The starting design was a 119-residue nanobody (VHH) modelled against a bacterial methylmalonyl-CoA epimerase. It sat with CDR3 making most of the contact, while CDR1 and CDR2 each rested on a smaller patch. All structures and binding changes described here came from computational prediction, and none was measured in the lab.

Target sequence: MLALDHVGIAVRHLSDAARVYETLLGLTITERYELPAEGVRIAFVRSGAVDLEFLEPVGDGGPLATFLATRGPGLHHVAFRVPDLKAALAAAVAGGATPVEPAPRRGARGSLIAFLHPSTAGGVLVELVER

Starting nanobody: QGQLVESGGGLVQPGGSLRLSCADAGNYFEYDSMAWYRQAPGKERELVARITARGSTKYADFVKGRFTISRDNAKSTLYLQMNSLKPEDTAMYYCARIALTPTRDYRYWGQGTRVTVSA

Predicted starting complex, target first:
Amino acid sequence: MLALDHVGIAVRHLSDAARVYETLLGLTITERYELPAEGVRIAFVRSGAVDLEFLEPVGDGGPLATFLATRGPGLHHVAFRVPDLKAALAAAVAGGATPVEPAPRRGARGSLIAFLHPSTAGGVLVELVER
Amino acid sequence: QGQLVESGGGLVQPGGSLRLSCADAGNYFEYDSMAWYRQAPGKERELVARITARGSTKYADFVKGRFTISRDNAKSTLYLQMNSLKPEDTAMYYCARIALTPTRDYRYWGQGTRVTVSA
């Protein structure tokens, strides 16, 4: 049974998320990452067993900036935990999924990750994260 | 294989017009941004125009209103209408499909179609 690991949410500024999720909803930012080489700032908020991953673009040329420019802020992707990413990808491909990238890579927290193209899931970007 | 196949290039006189097409055989077209790039001899590949999955467009400054990018999601086809062509537009023109993750894009390229503008 795959567990939901986190939900990615695109924001114009991390402070917008802090106002809502910390001040109004009483949740706590548990981790922050400044990744200018990846074009993002990230904040995680834990809600129960699942994290919210807030993503703020750095600069105006990257994929997150493109998302905000065309769709506005909001839900971006969902991520599921897998114990063995290579095996999970192979199973997903056999079942008809298409990876976005040719190979897995390391995510912000250092875990091995891969994304399934949204054509697989009716427009939803799905991440698999090895934990 | 999800290959991109460009067509519509050729030899044209200055001031002339061409319409480039790029067909995507895969299921990916409607979800991804698409772009035209060009590469002149001895130069680096450069963006000509980009169009998002929802139709928002961006053009390189050198286009100056002469080219129009468009997409037909029902036919999985990208177009570039090129008007008022100049000799400096001579280049190999490439279609690109841009697949997005939160932090990176990944570009899938076609083989290109040649445009030559000369008297």

Numbering is sequential along each chain and follows no antibody scheme. In CDR1, binder Y28, Y31 and D32 gathered around target H117. In CDR2, binder T52 and R54 lay against the helical target residues T70 and R71. CDR3 placed its P102 against target H76, H77 and F115, with the neighbouring binder residues making polar contacts to target E38 and R105. Each design below carried one edit and was compared with the parent sequence, meaning the best design up to that point.

The first design carried D32E in CDR1, where the aspartate had rested against target H117 and hydrogen bonded to it. The edit was predicted to impair binding. The model could not place this variant with confidence, so there were no new contacts to read. Glutamate keeps the charge but adds a methylene, which suggests that the reach of the side chain mattered.

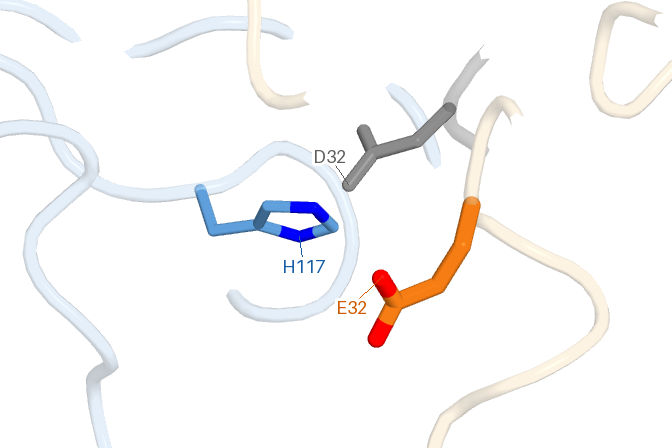
D32E beside target H117, with the old side chain in gray, the new one in orange and target residues in blue. The close-ups each come from a single predicted structure, whose polar contacts are dashed; the discussion ignores those that don't recur across predictions.

T103F changed a CDR3 threonine that had touched target E38 and V40 and hydrogen bonded to target R105. It was predicted to be neutral and was not kept. The phenylalanine lay against target L35, E38, R105, I113 and F115, and binder L100 and Y106 picked up target T66 and V100, respectively. However, binder T101 lost its hydrogen bond to target R105, and binder R104 its salt bridge to target E38. The added packing probably just paid for the lost polar contacts.

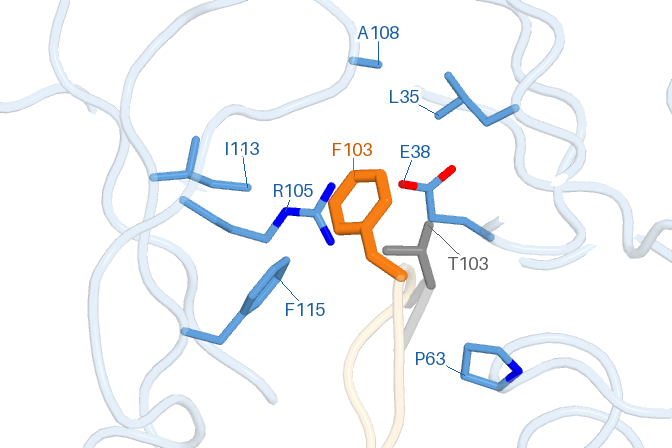
T103F among target L35, E38, R105, I113 and F115.

Next door, R104Y replaced the arginine that formed the salt bridge with target E38 while lying against the like-charged target R105. This edit was predicted to be deleterious, and no reliable binding mode emerged. A rigid aromatic ring may have been unable to reach E38 as a flexible polar side chain could.

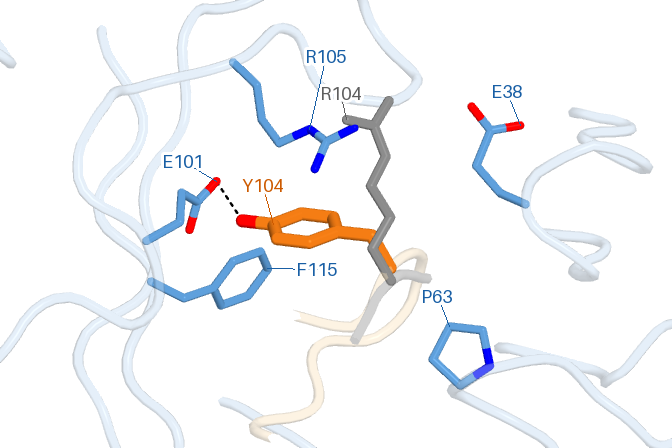
R104Y with target E38, E101, R105 and F115.

Y31F removed the hydroxyl from a CDR1 tyrosine lying across target H117, P118, S119 and G123. The predicted effect was neutral, so the tyrosine stayed. Phenylalanine touched the same residues, implying that the ring did the work here.

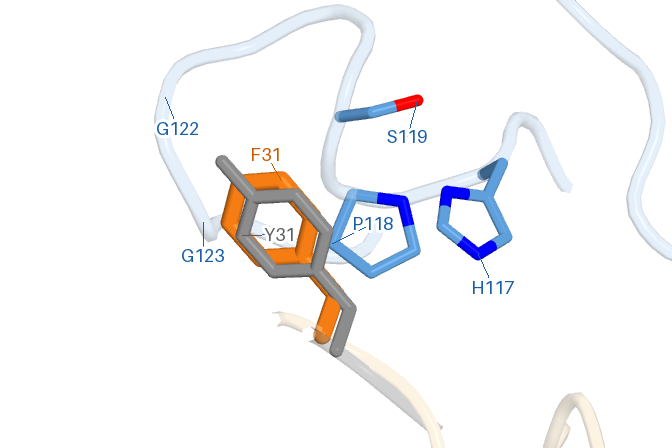
Y31F with target H117, P118, S119, G122 and G123.

In CDR2, R54E reversed the charge of an arginine that had sat against target R71. The edit was predicted to improve binding, and this design became the parent sequence. The glutamate stayed in contact with R71 and formed a salt bridge with it. The likely explanation is that a repulsion between two positive charges had become an attraction, with the packing preserved.

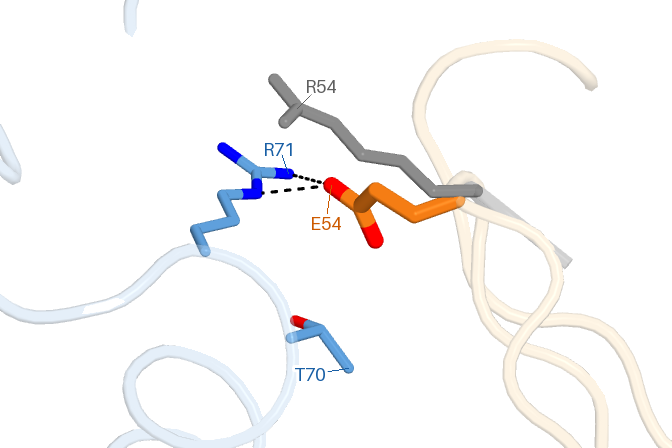
R54E next to target T70 and R71.

On that background, R104Q put an uncharged amide in place of the arginine contacting target E38 and R105. It was predicted to be neutral and was not carried forward. Glutamine hydrogen bonded to E38 and still leaned on R105. Elsewhere, binder Y106 gained target V100, binder T101 lost its hydrogen bond to target R105, and binder P102 lost target H77. Relief from the like charge may have offset these losses and the missing salt bridge. Read alongside R104Y, this suggested that a flexible polar partner for E38 mattered more than the charge.

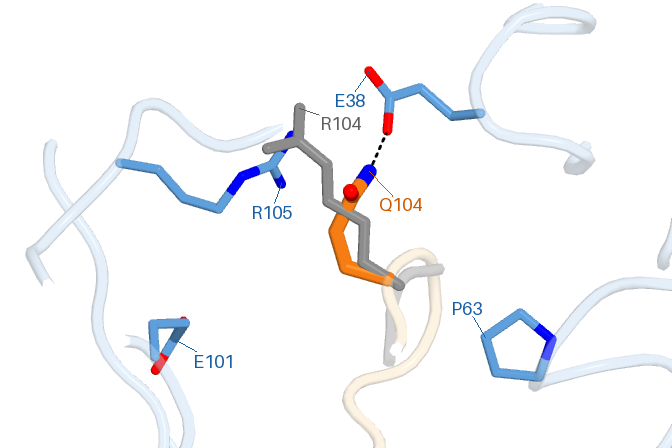
R104Q with target E38, P63, E101 and R105.

Y31T put a small, branched side chain where the tyrosine now covered target H117, P118, S119, G122 and G123. This was predicted to impair binding severely. The variant had no dependable placement on the target. Since phenylalanine had been tolerated, the probable cause was loss of the ring, whose broad face threonine cannot replace.

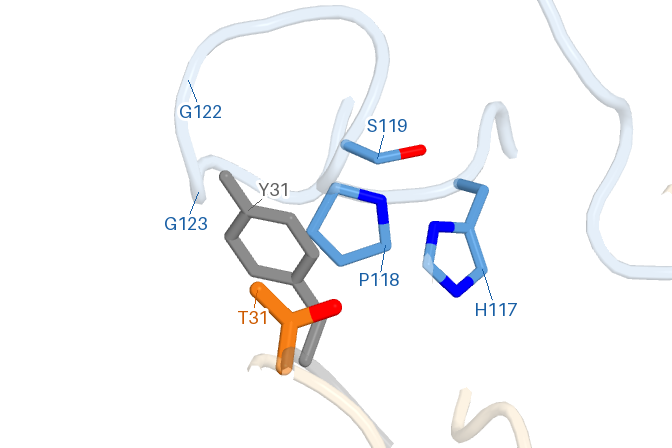
Y31T shown against target H117, P118, S119, G122 and G123.

D32N swapped the aspartate hydrogen bonded to target H117 for its amide counterpart. The edit was predicted to be strongly deleterious, and the modelled complex was too uncertain to interpret. Asparagine is nearly the same size, but it drops the charge and turns one acceptor oxygen into a donor group. Together with D32E, this pointed to a need for both the carboxylate and its short reach.

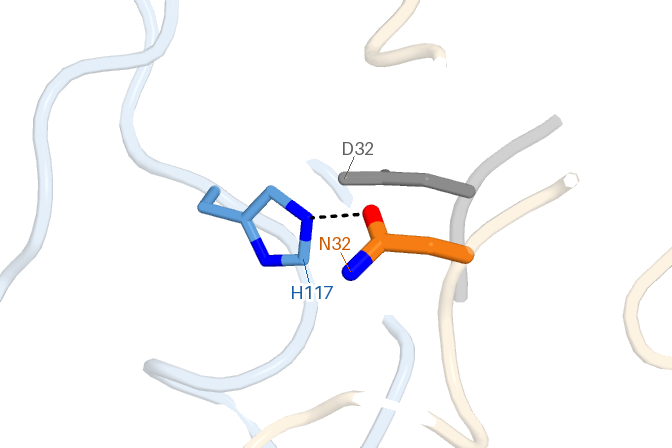
D32N beside target H117.

Y28F altered a CDR1 tyrosine that, in the parent sequence, touched target T98 and H117 and hydrogen bonded to T98. Binding was predicted to be about unchanged, and the edit was dropped. Phenylalanine kept both packing contacts without the hydrogen bond, so that bond apparently contributed little. This is common where water can satisfy the same groups.

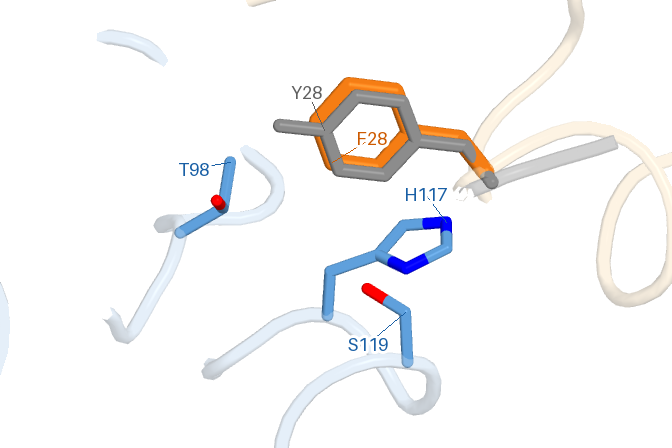
Y28F with target T98, H117 and S119.

The same substitution in CDR3, Y106F, affected a tyrosine resting on the target's P102. It was predicted to be neutral, leaving the parent sequence as it was. The new ring sat on the same target proline, and the hydroxyl seemed to have been neither a help nor a burden.

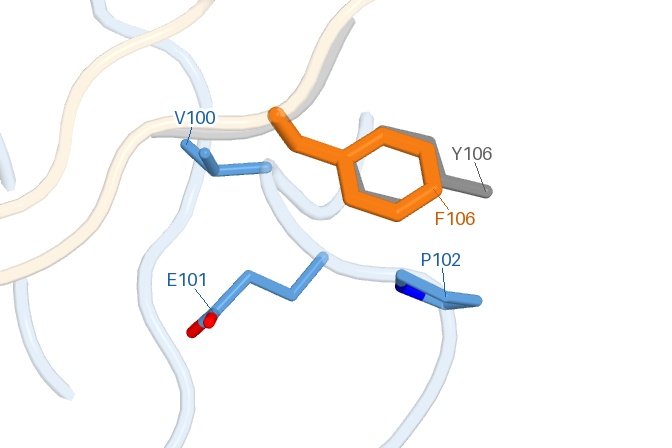
Y106F alongside target V100, E101 and P102.

P102Y changed the binder's own P102, which had nestled against target H76, H77 and F115. The design was predicted to be highly deleterious to binding, and the model settled on no trustworthy arrangement. Tyrosine was probably too large for the site. Proline also restricts the backbone, so removing it may have loosened the loop that presented binder T101 and T103.

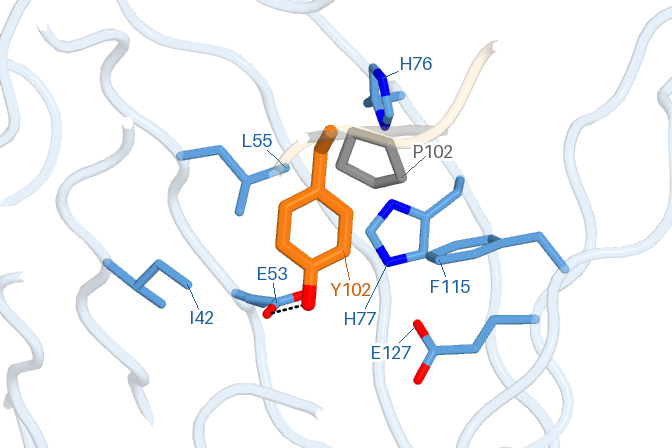
P102Y among target residues including L55, H76, H77 and F115.

L100Q made a polar residue of the CDR3 leucine that touched target P63. It was predicted to be beneficial and joined R54E in the parent sequence. Glutamine kept the contact with P63, and binder D105 now touched that proline too. A small adjustment of the loop, or a better match to a partly exposed position, could account for the gain, although the contacts did not settle the reason.

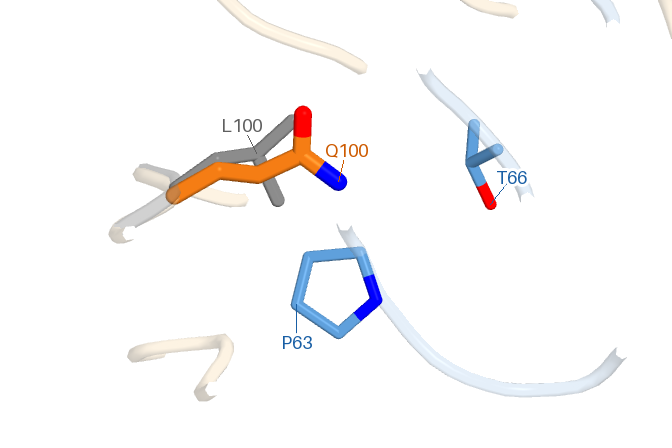
L100Q near target P63 and T66.

A53T enlarged a CDR2 alanine that had made no consistent contact with the target. This edit was predicted to be neutral and was not retained. Threonine found no lasting partner either, as would be expected of a position outside the working interface.

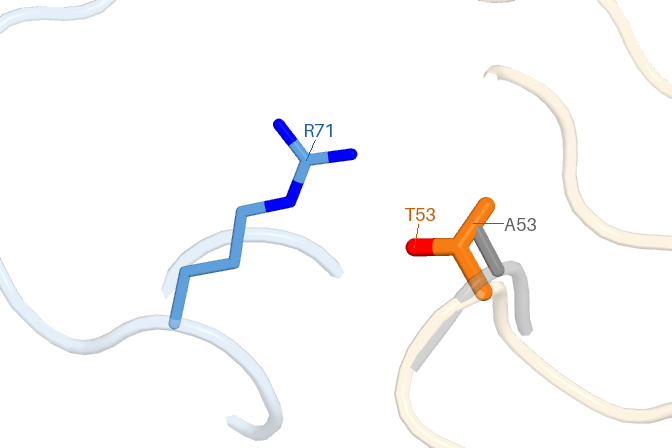
A53T with target R71.

Y106Q replaced the ring that rested on target P102 with a flexible amide. The edit was predicted to improve binding, and it was added to the parent sequence. Glutamine lay along target V100, E101 and P102, while binder Y31 lost its contact with target G122. The slimmer side chain probably followed this target loop more closely than tyrosine or phenylalanine had.

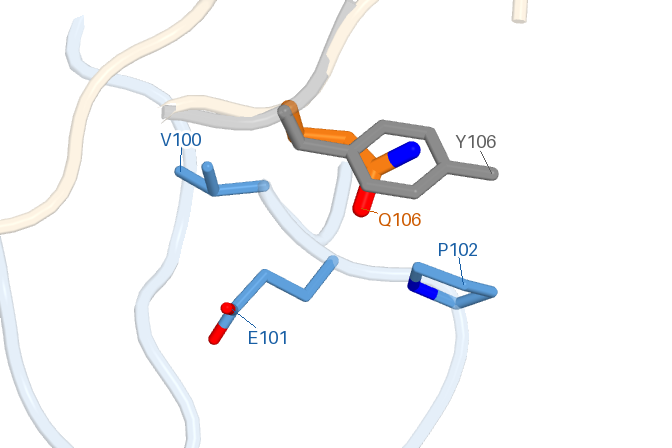
Y106Q alongside target V100, E101 and P102.

D32S shortened the binder residue that packed and hydrogen bonded with target H117. It was predicted to impair binding greatly, and it gave no credible bound structure of its own. Serine can form hydrogen bonds, but it lacks the charge and reach of aspartate. Both uncharged replacements had cost more against their parent sequences than glutamate had, consistent with a need for a precisely placed negative charge.

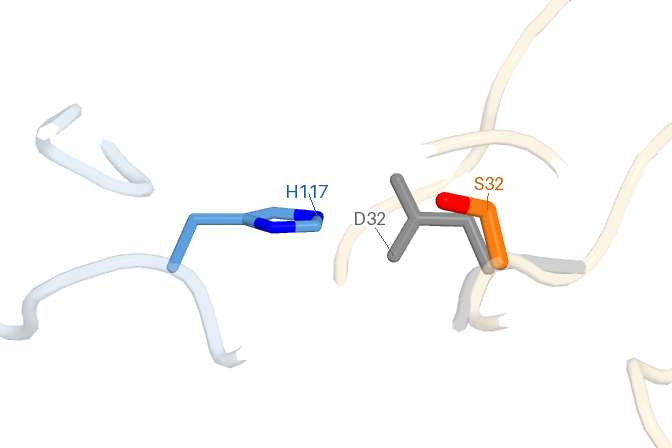
D32S beside target H117, with the variant overlaid on the pose of the parent sequence.

P102L put an aliphatic side chain in place of the binder proline that contacted target H76, H77 and F115. The edit was predicted to be deleterious. Leucine kept H76 and reached target L55 and L64, but gave up H77 and F115. The penalty was smaller than for tyrosine, yet hydrophobicity alone seemed no substitute for the compact shape and constrained backbone of proline.

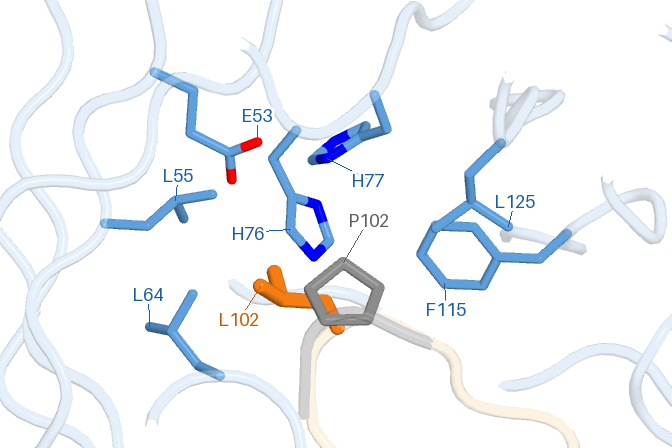
P102L among target L55, L64, H76, H77 and F115.

T52S took a methyl group off a CDR2 threonine that by then only grazed target T66 and T70. The prediction was neutral, and the threonine stayed. Serine just brushed T70, and binder Y31 regained target G122. With so little contact at this position, there was presumably little to lose.

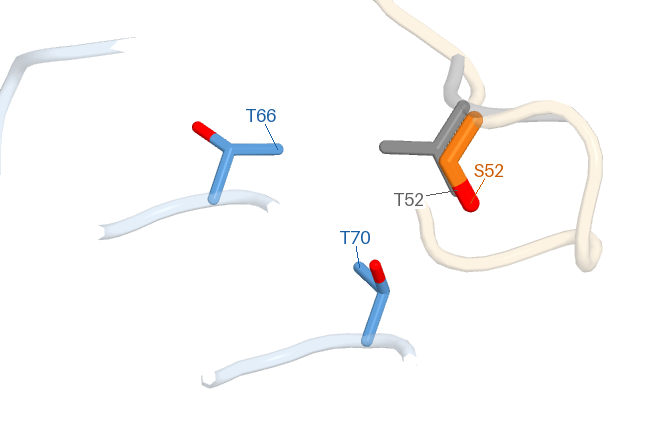
T52S near target T66 and T70.

Y28R introduced a positive charge where the tyrosine had lain against target T98 and H117 and hydrogen bonded to T98. It was predicted to be neutral and was not adopted. Arginine touched both residues without the hydrogen bond. Binder Y31 picked up target G122, while framework residue Q1 lost its packing with target T98. As with Y28F, a side chain large enough to cover the spot appeared to suffice.

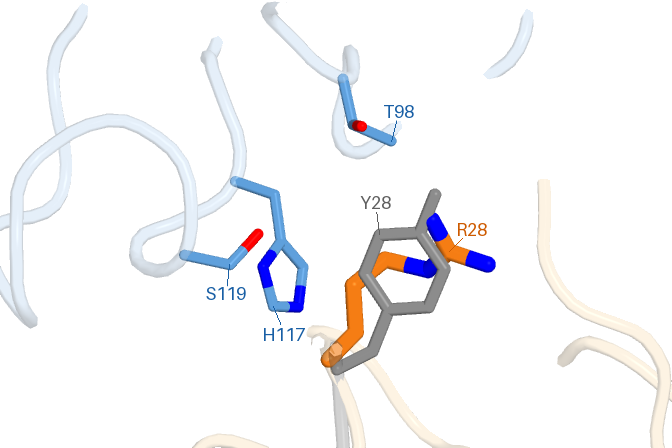
Y28R with target T98, H117 and S119.

The best design of the series combined R54E, L100Q and Y106Q, which together were predicted to improve binding by a large margin over the start. Its interface was modelled with confidence.

Final nanobody: QGQLVESGGGLVQPGGSLRLSCADAGNYFEYDSMAWYRQAPGKERELVARITAEGSTKYADFVKGRFTISRDNAKSTLYLQMNSLKPEDTAMYYCARIAQTPTRDQRYWGQGTRVTVSA

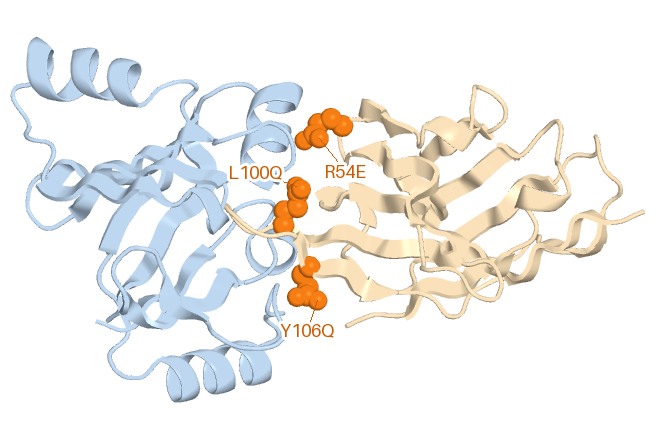
The whole final complex, with the target in pale blue, the binder in pale orange and the side chains that differ from the start as orange spheres.

For this target, the predictions favored a binder anchored at two sites. Around target H117, they called for an aromatic ring at binder position 31, either tyrosine or phenylalanine, and specifically aspartate at 32. Against target H76, H77 and F115, they favored proline at binder position 102. Beside it, binder T101, T103 and R104 made a polar network with target E38 and R105. Position 104 accepted arginine or glutamine, and phenylalanine at 103 traded polar contacts for packing with no net gain.

Around those anchors, the predictions favored glutamate at binder position 54 to pair with target R71, glutamine at 100 against target P63, and glutamine at 106 along the target loop from V100 to P102. Binder positions 28, 52 and 53 tolerated the substitutions tried. The choices to avoid, on these predictions, were a positive charge facing target R71 and, in the binder, a small residue at 31, even conservative replacements of D32, bulkier side chains at 102, and tyrosine at 104.